# Nanobody substitutions against a sigma factor domain protein

The target is RNA polymerase sigma factor 70 region 4 type 2 domain-containing protein.

Target sequence: MTAEAVGNPSDENADELTRIRLARAGDAAAWAELFEPHRARLRRIIDLRLDRRVRGRIDPSDVVQEVAIEAVRLLPKYLETPEMPLFLWLRWLTGKTMQALHRRHLGVQAREVGREVRLDNWPMPEASSVAIAAQLVDKAYTPSRAAARSEQKLRLQQAIDSLDPIDREVLVLRHFEELTAEESARVLGIDRSAASKRYMRALKRLKAHIEAMPGGAGSFRL

Starting nanobody, numbered sequentially rather than by an antibody scheme: QVQLQESGGGLVQAGGSLRLSCAASGSIFIIVSMGWYRQAPGKEREQVAGIMLLGTTNYADSVKGRFTISRDNDTVYLQMNSLKPEDTAVYYCAADVVLPDSGGPIEEYWGQGTQVTVSS

Predicted starting complex, target first:
Amino acid sequence: MTAEAVGNPSDENADELTRIRLARAGDAAAWAELFEPHRARLRRIIDLRLDRRVRGRIDPSDVVQEVAIEAVRLLPKYLETPEMPLFLWLRWLTGKTMQALHRRHLGVQAREVGREVRLDNWPMPEASSVAIAAQLVDKAYTPSRAAARSEQKLRLQQAIDSLDPIDREVLVLRHFEELTAEESARVLGIDRSAASKRYMRALKRLKAHIEAMPGGAGSFRL
Amino acid sequence: QVQLQESGGGLVQAGGSLRLSCAASGSIFIIVSMGWYRQAPGKEREQVAGIMLLGTTNYADSVKGRFTISRDNDTVYLQMNSLKPEDTAVYYCAADVVLPDSGGPIEEYWGQGTQVTVSS
């Protein structure tokens, strides 16, 4: 039995590299096996960060498909960085794709780059507080009337808007993009301790803003 | 990690009242909704009452006018009046927590349940 047949953590990495090589050679099934586990997370990134004006012209599903096509084309480049997890590389490519779409379709508005968060020397569009709030409310388990759900969404959006952009970003990375603490630190370009402190601060600030709102989380206490 | 603990269940005569409580505890958490569910023997679990972030409530038709859900901080209550034998069930507290310690945007948490028995 070869080491490749032993069921240890490195077997998944070896299997992934094998599938990457097959996908580079044109094996569609291998590519599907590599990409499909990440599709939902990449779609969530796009749902949060693609500008509303672009979403009116281009469906987020089409953006995911463009990323998949570009990723196959760029696989030789990915093989030059074998220690980078496939998802982080796909995430980087997704950010690049969204930035290109913003430039192409918005022109002047895309030049307002002050609303971008710099990540690993390739700026990522800022996540929308409207989209963040929607995902928090639309997935809530408890049934509610549409008007009540809309008001709750607005209140969460307001609380999210009150956060500093970096605090909002840390929450997005950890909870919506599901990055580990170490992956989040790498993306933010800071050490793990600093990332953890920002994360705890962001959670505390969000909770405090919600609790201070009239009729919102503050009413939990009033 | 959020934990939900129910209390207040028990045996009561038809026409009587009970008040259920559910306390949420844990590290930093943000609850956007809480509710009460029940499951009678041989039946599927059903929502009894819910309360949203801003205090909006909803009730199953079978309990409207008899049950009242309310919330005080991280504790939710179910005041059950004019109890009927068909209200006999295990009552579960549930909460939707945003930005949970386990990761992801939102997660549903459940209590262990408390038995309510209404004798005829």

Every structure and binding outcome here comes from computation, not experiment.

1. Q: What does L99V, in the binder's CDR3, do? A: Predicted affinity increases greatly, and this becomes the current lead. Leucine lies against target L171, H175, F176 and L203, whereas the shorter valine only grazes H175 and Y199. Contacts shift elsewhere too: binder V98 reaches target H175 and binder T56 hydrogen-bonds to target Q152, although binder G104 loses a backbone bond. A smaller residue may let the whole nanobody settle better.

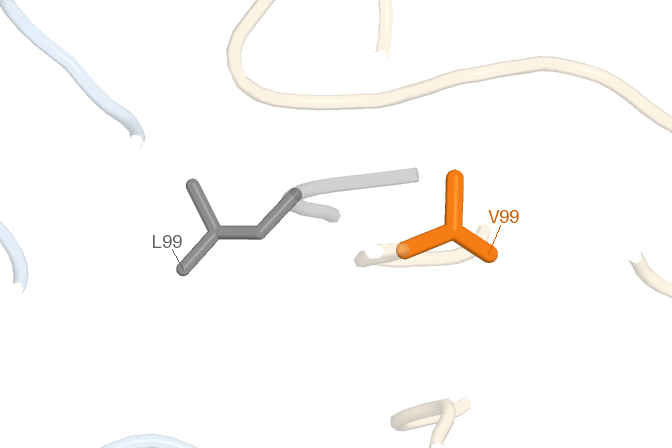
L99V, with the old binder laid onto the new pose: the old side chain is gray, the new one orange, and target residues, otherwise blue, are too distant to appear. Only one of the repeated predictions is pictured each time, with dashes for its possible hydrogen bonds; the text follows the consensus of the predictions, so the two can differ.

2. Q: How does G104R, also in CDR3, fare? A: Computed binding hardly moves, so the current lead stays. Glycine skims target H175 and E178, while arginine hydrogen-bonds to target Y141. Its binder neighbors P105 and I106 lose their contacts with target Q135 and L136, respectively, which may cancel the gain.

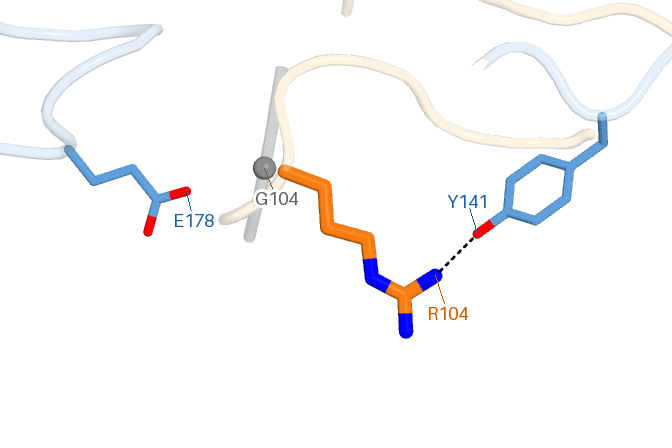
G104R with target Y141 and E178.

3. Q: What follows when P100G removes a ring from CDR3? A: The modelled interaction gets much weaker, and proline is kept. P100 nestles against target Y199, M200 and L203, but the glycine variant cannot be placed reliably on the target. Glycine probably gives up both that hydrophobic fit and the stiffness proline lends the loop.

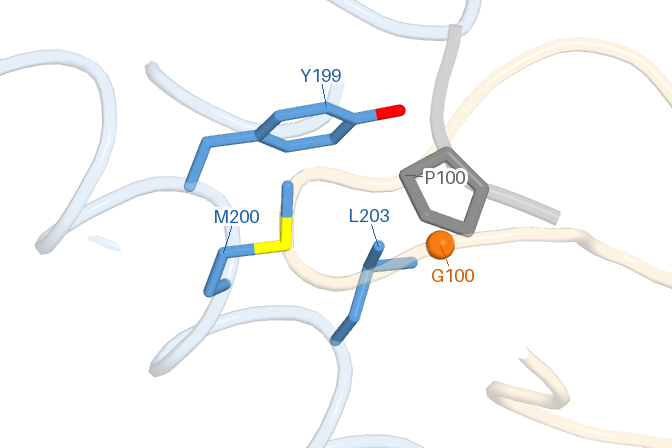
P100G laid onto the earlier design's pose, with target Y199, M200 and L203.

4. Q: And S33Y, in CDR1? A: It is predicted to weaken binding and is dropped. Serine's hydrogen bond to target T142 gives way to a ring resting on target Y141. Binder V32 gains contacts with that target tyrosine, but binder Y37 and D96 lose theirs, including a hydrogen bond from D96. The bulky ring seems to disturb an arrangement that a small hydroxyl suits.

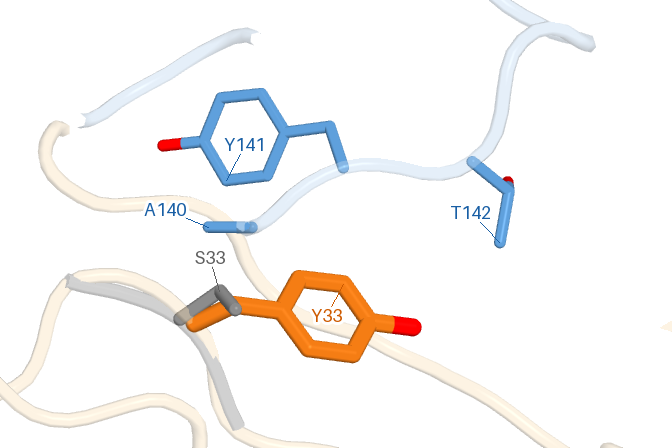
S33Y beside target A140, Y141 and T142.

5. Q: What happens with I30Y, in the same loop? A: Computed binding goes down sharply, so isoleucine stays. I30 sits against L206 and K207 on a target helix, and with tyrosine no dependable binding arrangement emerges. A longer ring with a polar tip may not fit where the compact aliphatic side chain does.

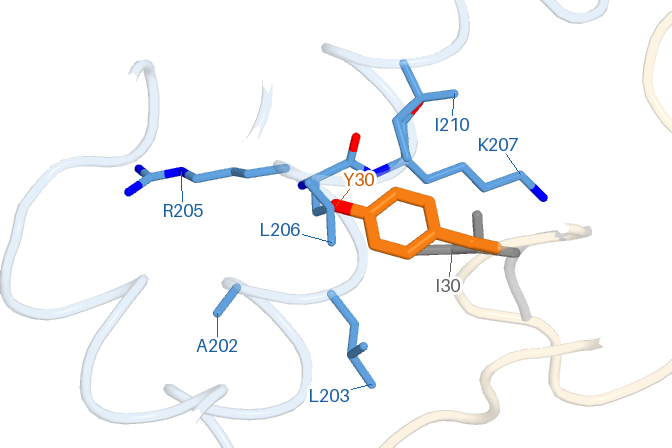
I30Y overlaid on the earlier design's pose, near target L203, L206, K207 and I210.

6. Q: M52K+I106R puts positive charges in CDR2 and CDR3; with what result? A: The pair is predicted to be very harmful and is discarded. Binder M52 ordinarily touches target Q152, and binder I106 target L136, but the variant's placement is uncertain. Partly burying a charge in place of either hydrophobic side chain could be costly, though the two effects cannot be separated.

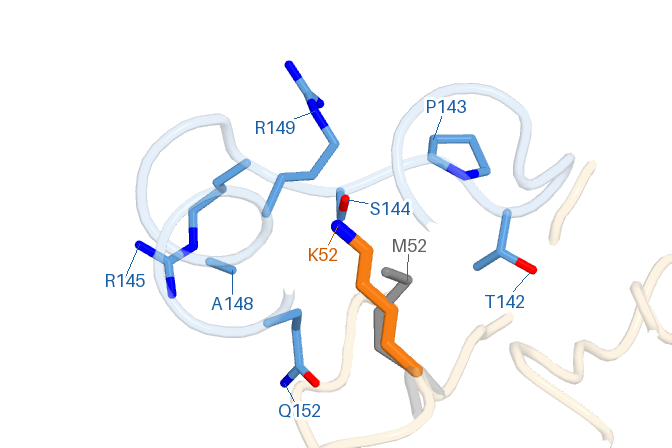
M52K on the earlier design's pose, with target residues including S144, R145, R149 and Q152.

7. Q: What comes of D96W, near the start of CDR3? A: It is predicted to be harmless but no real help, and the current lead stands. Aspartate hydrogen-bonds to the backbone of target Y141 and T142. Tryptophan loses those bonds while staying against target A140 and Y141. Its broad surface may compensate, which suggests the bonds are replaceable.

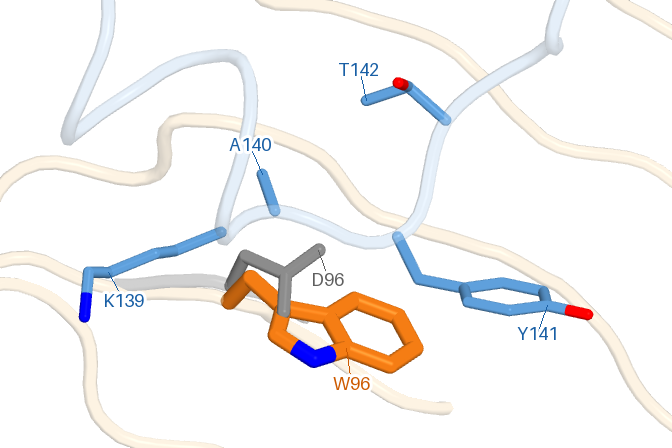
D96W with target K139, A140, Y141 and T142.

8. Q: How about M52I+D96N, spanning CDR2 and CDR3? A: Predicted affinity decreases steeply, and neither substitution is kept. Isoleucine retains target Q152 and adds Y141, but asparagine only brushes target K139, A140 and Y141, without aspartate's hydrogen bonds. Unlike tryptophan, it may offer nothing in exchange, although the branched isoleucine could also be responsible.

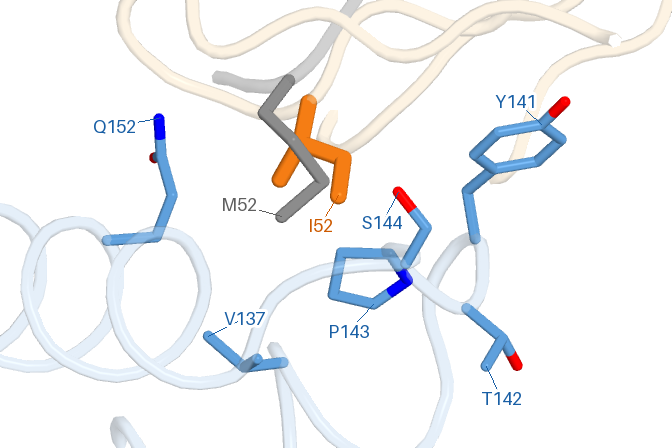
M52I among target residues including Y141, S144 and Q152.

9. Q: S102T adds a methyl group in CDR3; what is the effect? A: It is predicted to weaken binding severely, so serine remains. S102 makes only a glancing contact with target H175, yet the threonine variant yields no trustworthy complex. The contacts do not explain this; perhaps branching next to the backbone alters the loop's shape.

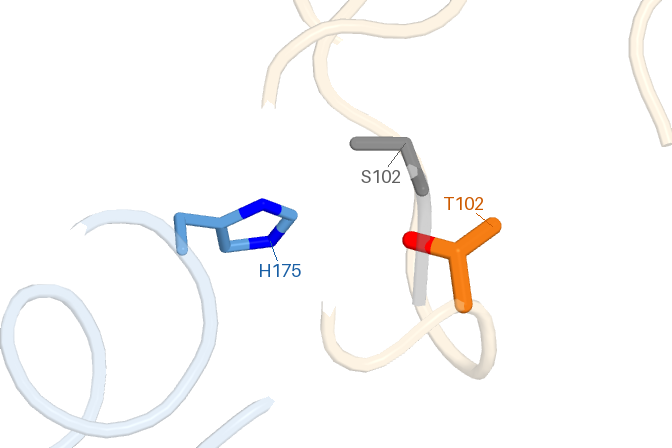
S102T with target H175.

10. Q: Where does M52T+S102Q, in CDR2 and CDR3, take the design? A: Computed binding goes far down, leaving the current lead in place. Binder M52 meets target Q152 and binder S102 lies at the edge of target H175, but the replacements cannot be located with confidence. Round 9 makes position 102 a suspect, without clearing the shorter, more polar residue at 52.

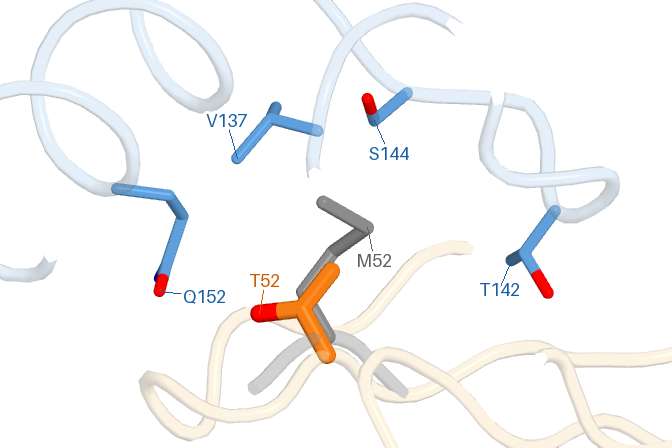
M52T superimposed on the earlier design's pose, with target V137, T142, S144 and Q152.

11. Q: What does G103F do in CDR3? A: The modelled interaction gets weaker, and glycine is retained. Either residue merely grazes target E178, so the ring finds no hydrophobic partner. Farther away, binder I28 gains target M200 while binder L54 loses target M213. These small shifts offer no clear cause.

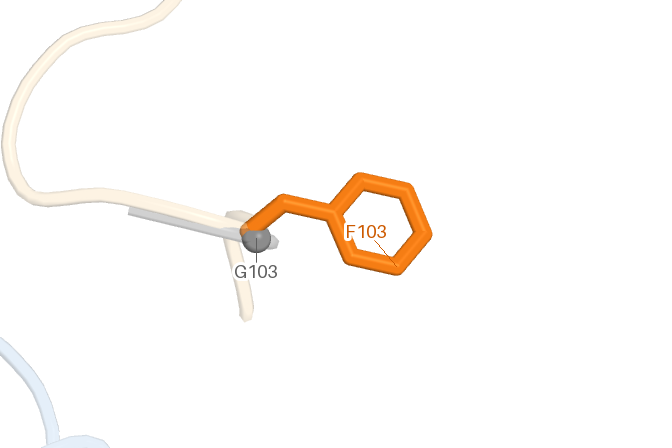
G103F, with no target residue near enough to draw.

12. Q: L53I swaps one isomer for another in CDR2; how does it fare? A: Predicted affinity increases, and I53 joins V99 in the current lead. Both isomers rest against the hydrophobic target residues L156 and I210, and the only new contact is between binder M52 and target R149. Moving the branch point may seat this loop more snugly.

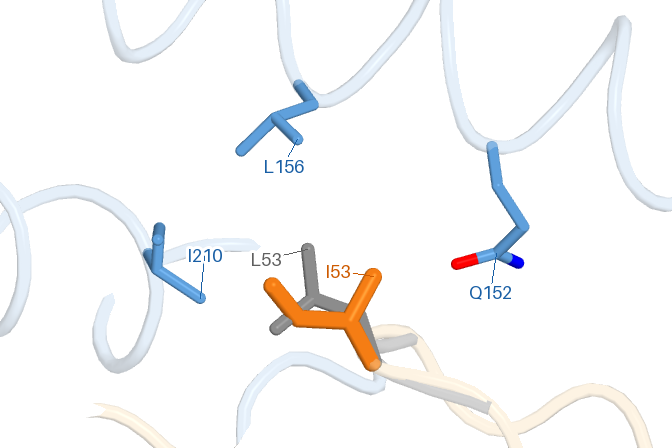
L53I with target Q152, L156 and I210.

13. Q: What about D96K+P100R, both in CDR3? A: The modelled interaction gets far weaker, and the pair is set aside. No reliable complex is found. Lysine reverses the charge of a residue that hydrogen-bonds to target Y141 and T142, while arginine replaces the ring lying on target Y199, M200 and L203. Losing proline may suffice, given round 3, but neither substitution is tested alone.

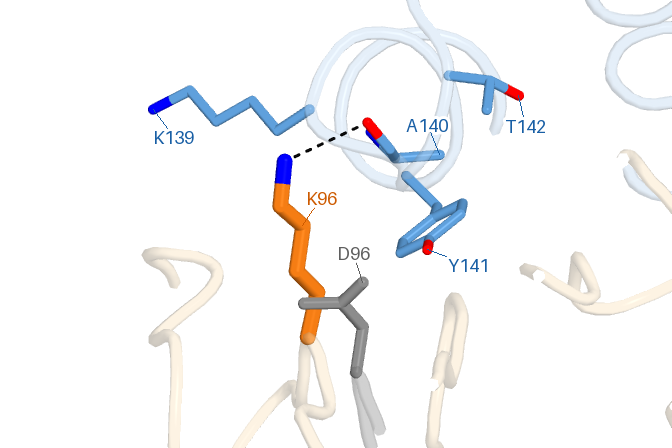
D96K beside target K139, A140, Y141 and T142.

14. Q: What happens when V98L lengthens a CDR3 side chain? A: Computed binding goes down, so valine stays. Valine touches target H175, and leucine extends to L136 and L203 as well. However, binder D96 loses a hydrogen bond to target T142. The added bulk may nudge the loop out of place, outweighing the extra hydrophobic contact.

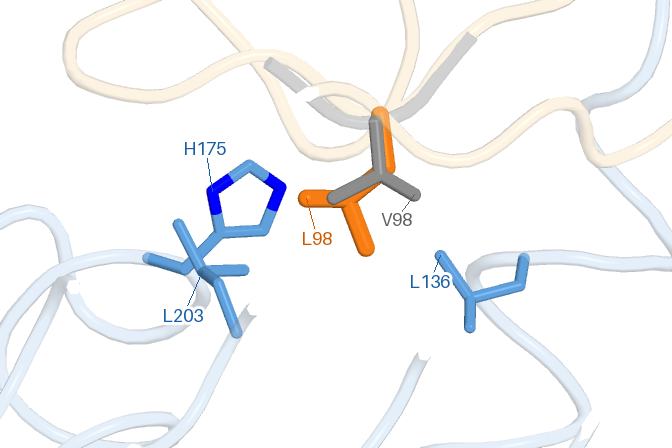
V98L with target L136, H175 and L203.

15. Q: And P105L, farther along CDR3? A: This substitution is predicted to be harmful and is not adopted. Leucine keeps proline's contacts with target Q135 and F176 and its backbone bond to target H175, adding target R44 and K139. Meanwhile, binder M52, D96 and W110 lose interactions with target S144, T142 and Y141, respectively. Proline's rigidity may help keep the wider interface aligned.

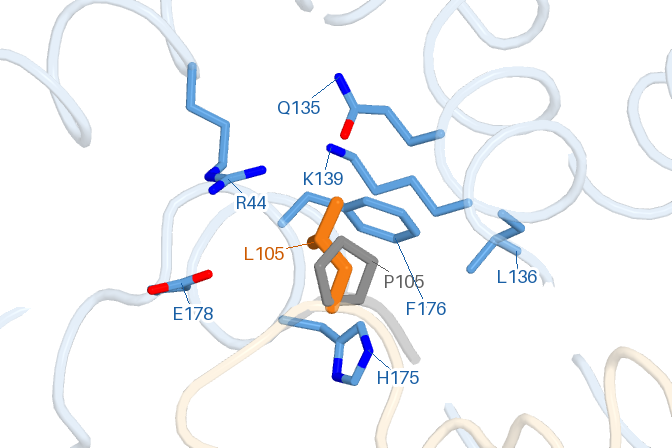
P105L among target residues including R44, Q135, K139, H175 and F176.

16. Q: What does G103R bring to CDR3? A: Predicted affinity is essentially unchanged, and so is the current lead. Like glycine, arginine only skims target E178, forming no salt bridge despite the opposite charges. Binder G104 gains a backbone hydrogen bond to that glutamate, without evident benefit. Arginine may be tolerated better than phenylalanine here because it is at ease in water.

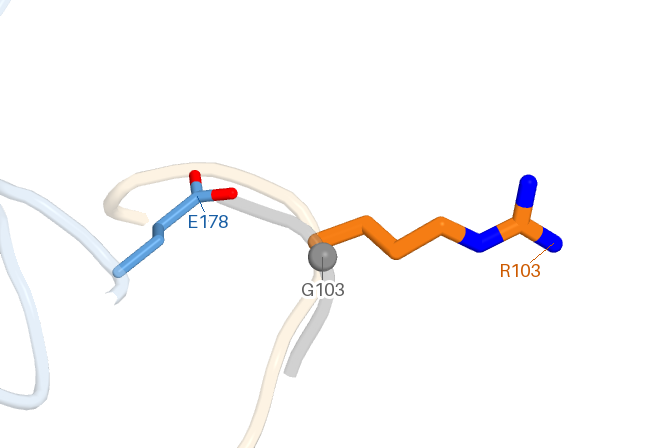
G103R with target E178.

17. Q: How does L54F+E108F, in CDR2 and CDR3, turn out? A: The modelled interaction gets stronger, and both substitutions enter the current lead. F54 keeps leucine's backbone bond to target Q152 and its contacts with R155 and M213, while spreading onto target Q152, L156, I210 and G216. F108 lies against target Y141, as glutamate does, though binder Y37 and W110 lose touch with that tyrosine. Fuller hydrophobic coverage at 54 or aromatic pairing at 108 could explain the gain, but neither is isolated.

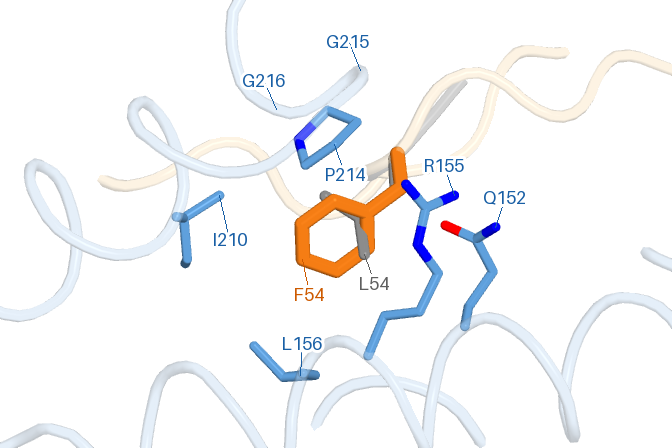
L54F with target residues including Q152, R155, L156, I210 and G216.

The best design overall carries L53I+L54F+L99V+E108F. It is predicted to bind far more strongly than the starting nanobody, and its interface is modelled with confidence.

Final sequence: QVQLQESGGGLVQAGGSLRLSCAASGSIFIIVSMGWYRQAPGKEREQVAGIMIFGTTNYADSVKGRFTISRDNDTVYLQMNSLKPEDTAVYYCAADVVVPDSGGPIEFYWGQGTQVTVSS

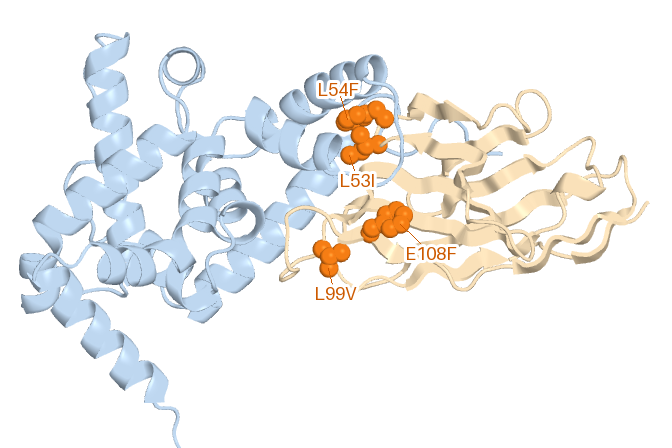
The whole final complex, with the target pale blue, the binder pale orange and the side chains that differ from the start as orange spheres.

For this target, the predictions favor closely fitted hydrophobic side chains along its helices. Binder I30 meets target L206 and K207, and binder P100 covers target Y199, M200 and L203. In CDR2, isoleucine at 53 suits the surface around target Q152 and I210. Phenylalanine next door at 54 is favored in combination with another at 108, facing target Y141. Near target H175, the binder does better with valine than leucine at both 98 and 99, and with proline at 105.

Polar contacts complete the modelled interface. A small hydroxyl at binder 33 bonds to target T142, and aspartate at 96 holds the target backbone at Y141 and T142, although tryptophan can stand in. The final model also has salt bridges from binder D74 and D101 to target K207 and R174, respectively, which no round tests.

The predictions argue against tyrosine at binder 30 or 33, phenylalanine at 103, and replacing P100, S102 or P105. M52 is best left alone, though it is only ever changed in pairs. Added positive charge brings no predicted gain wherever it is tried, and a larger side chain that touches more of the target can still lower predicted affinity.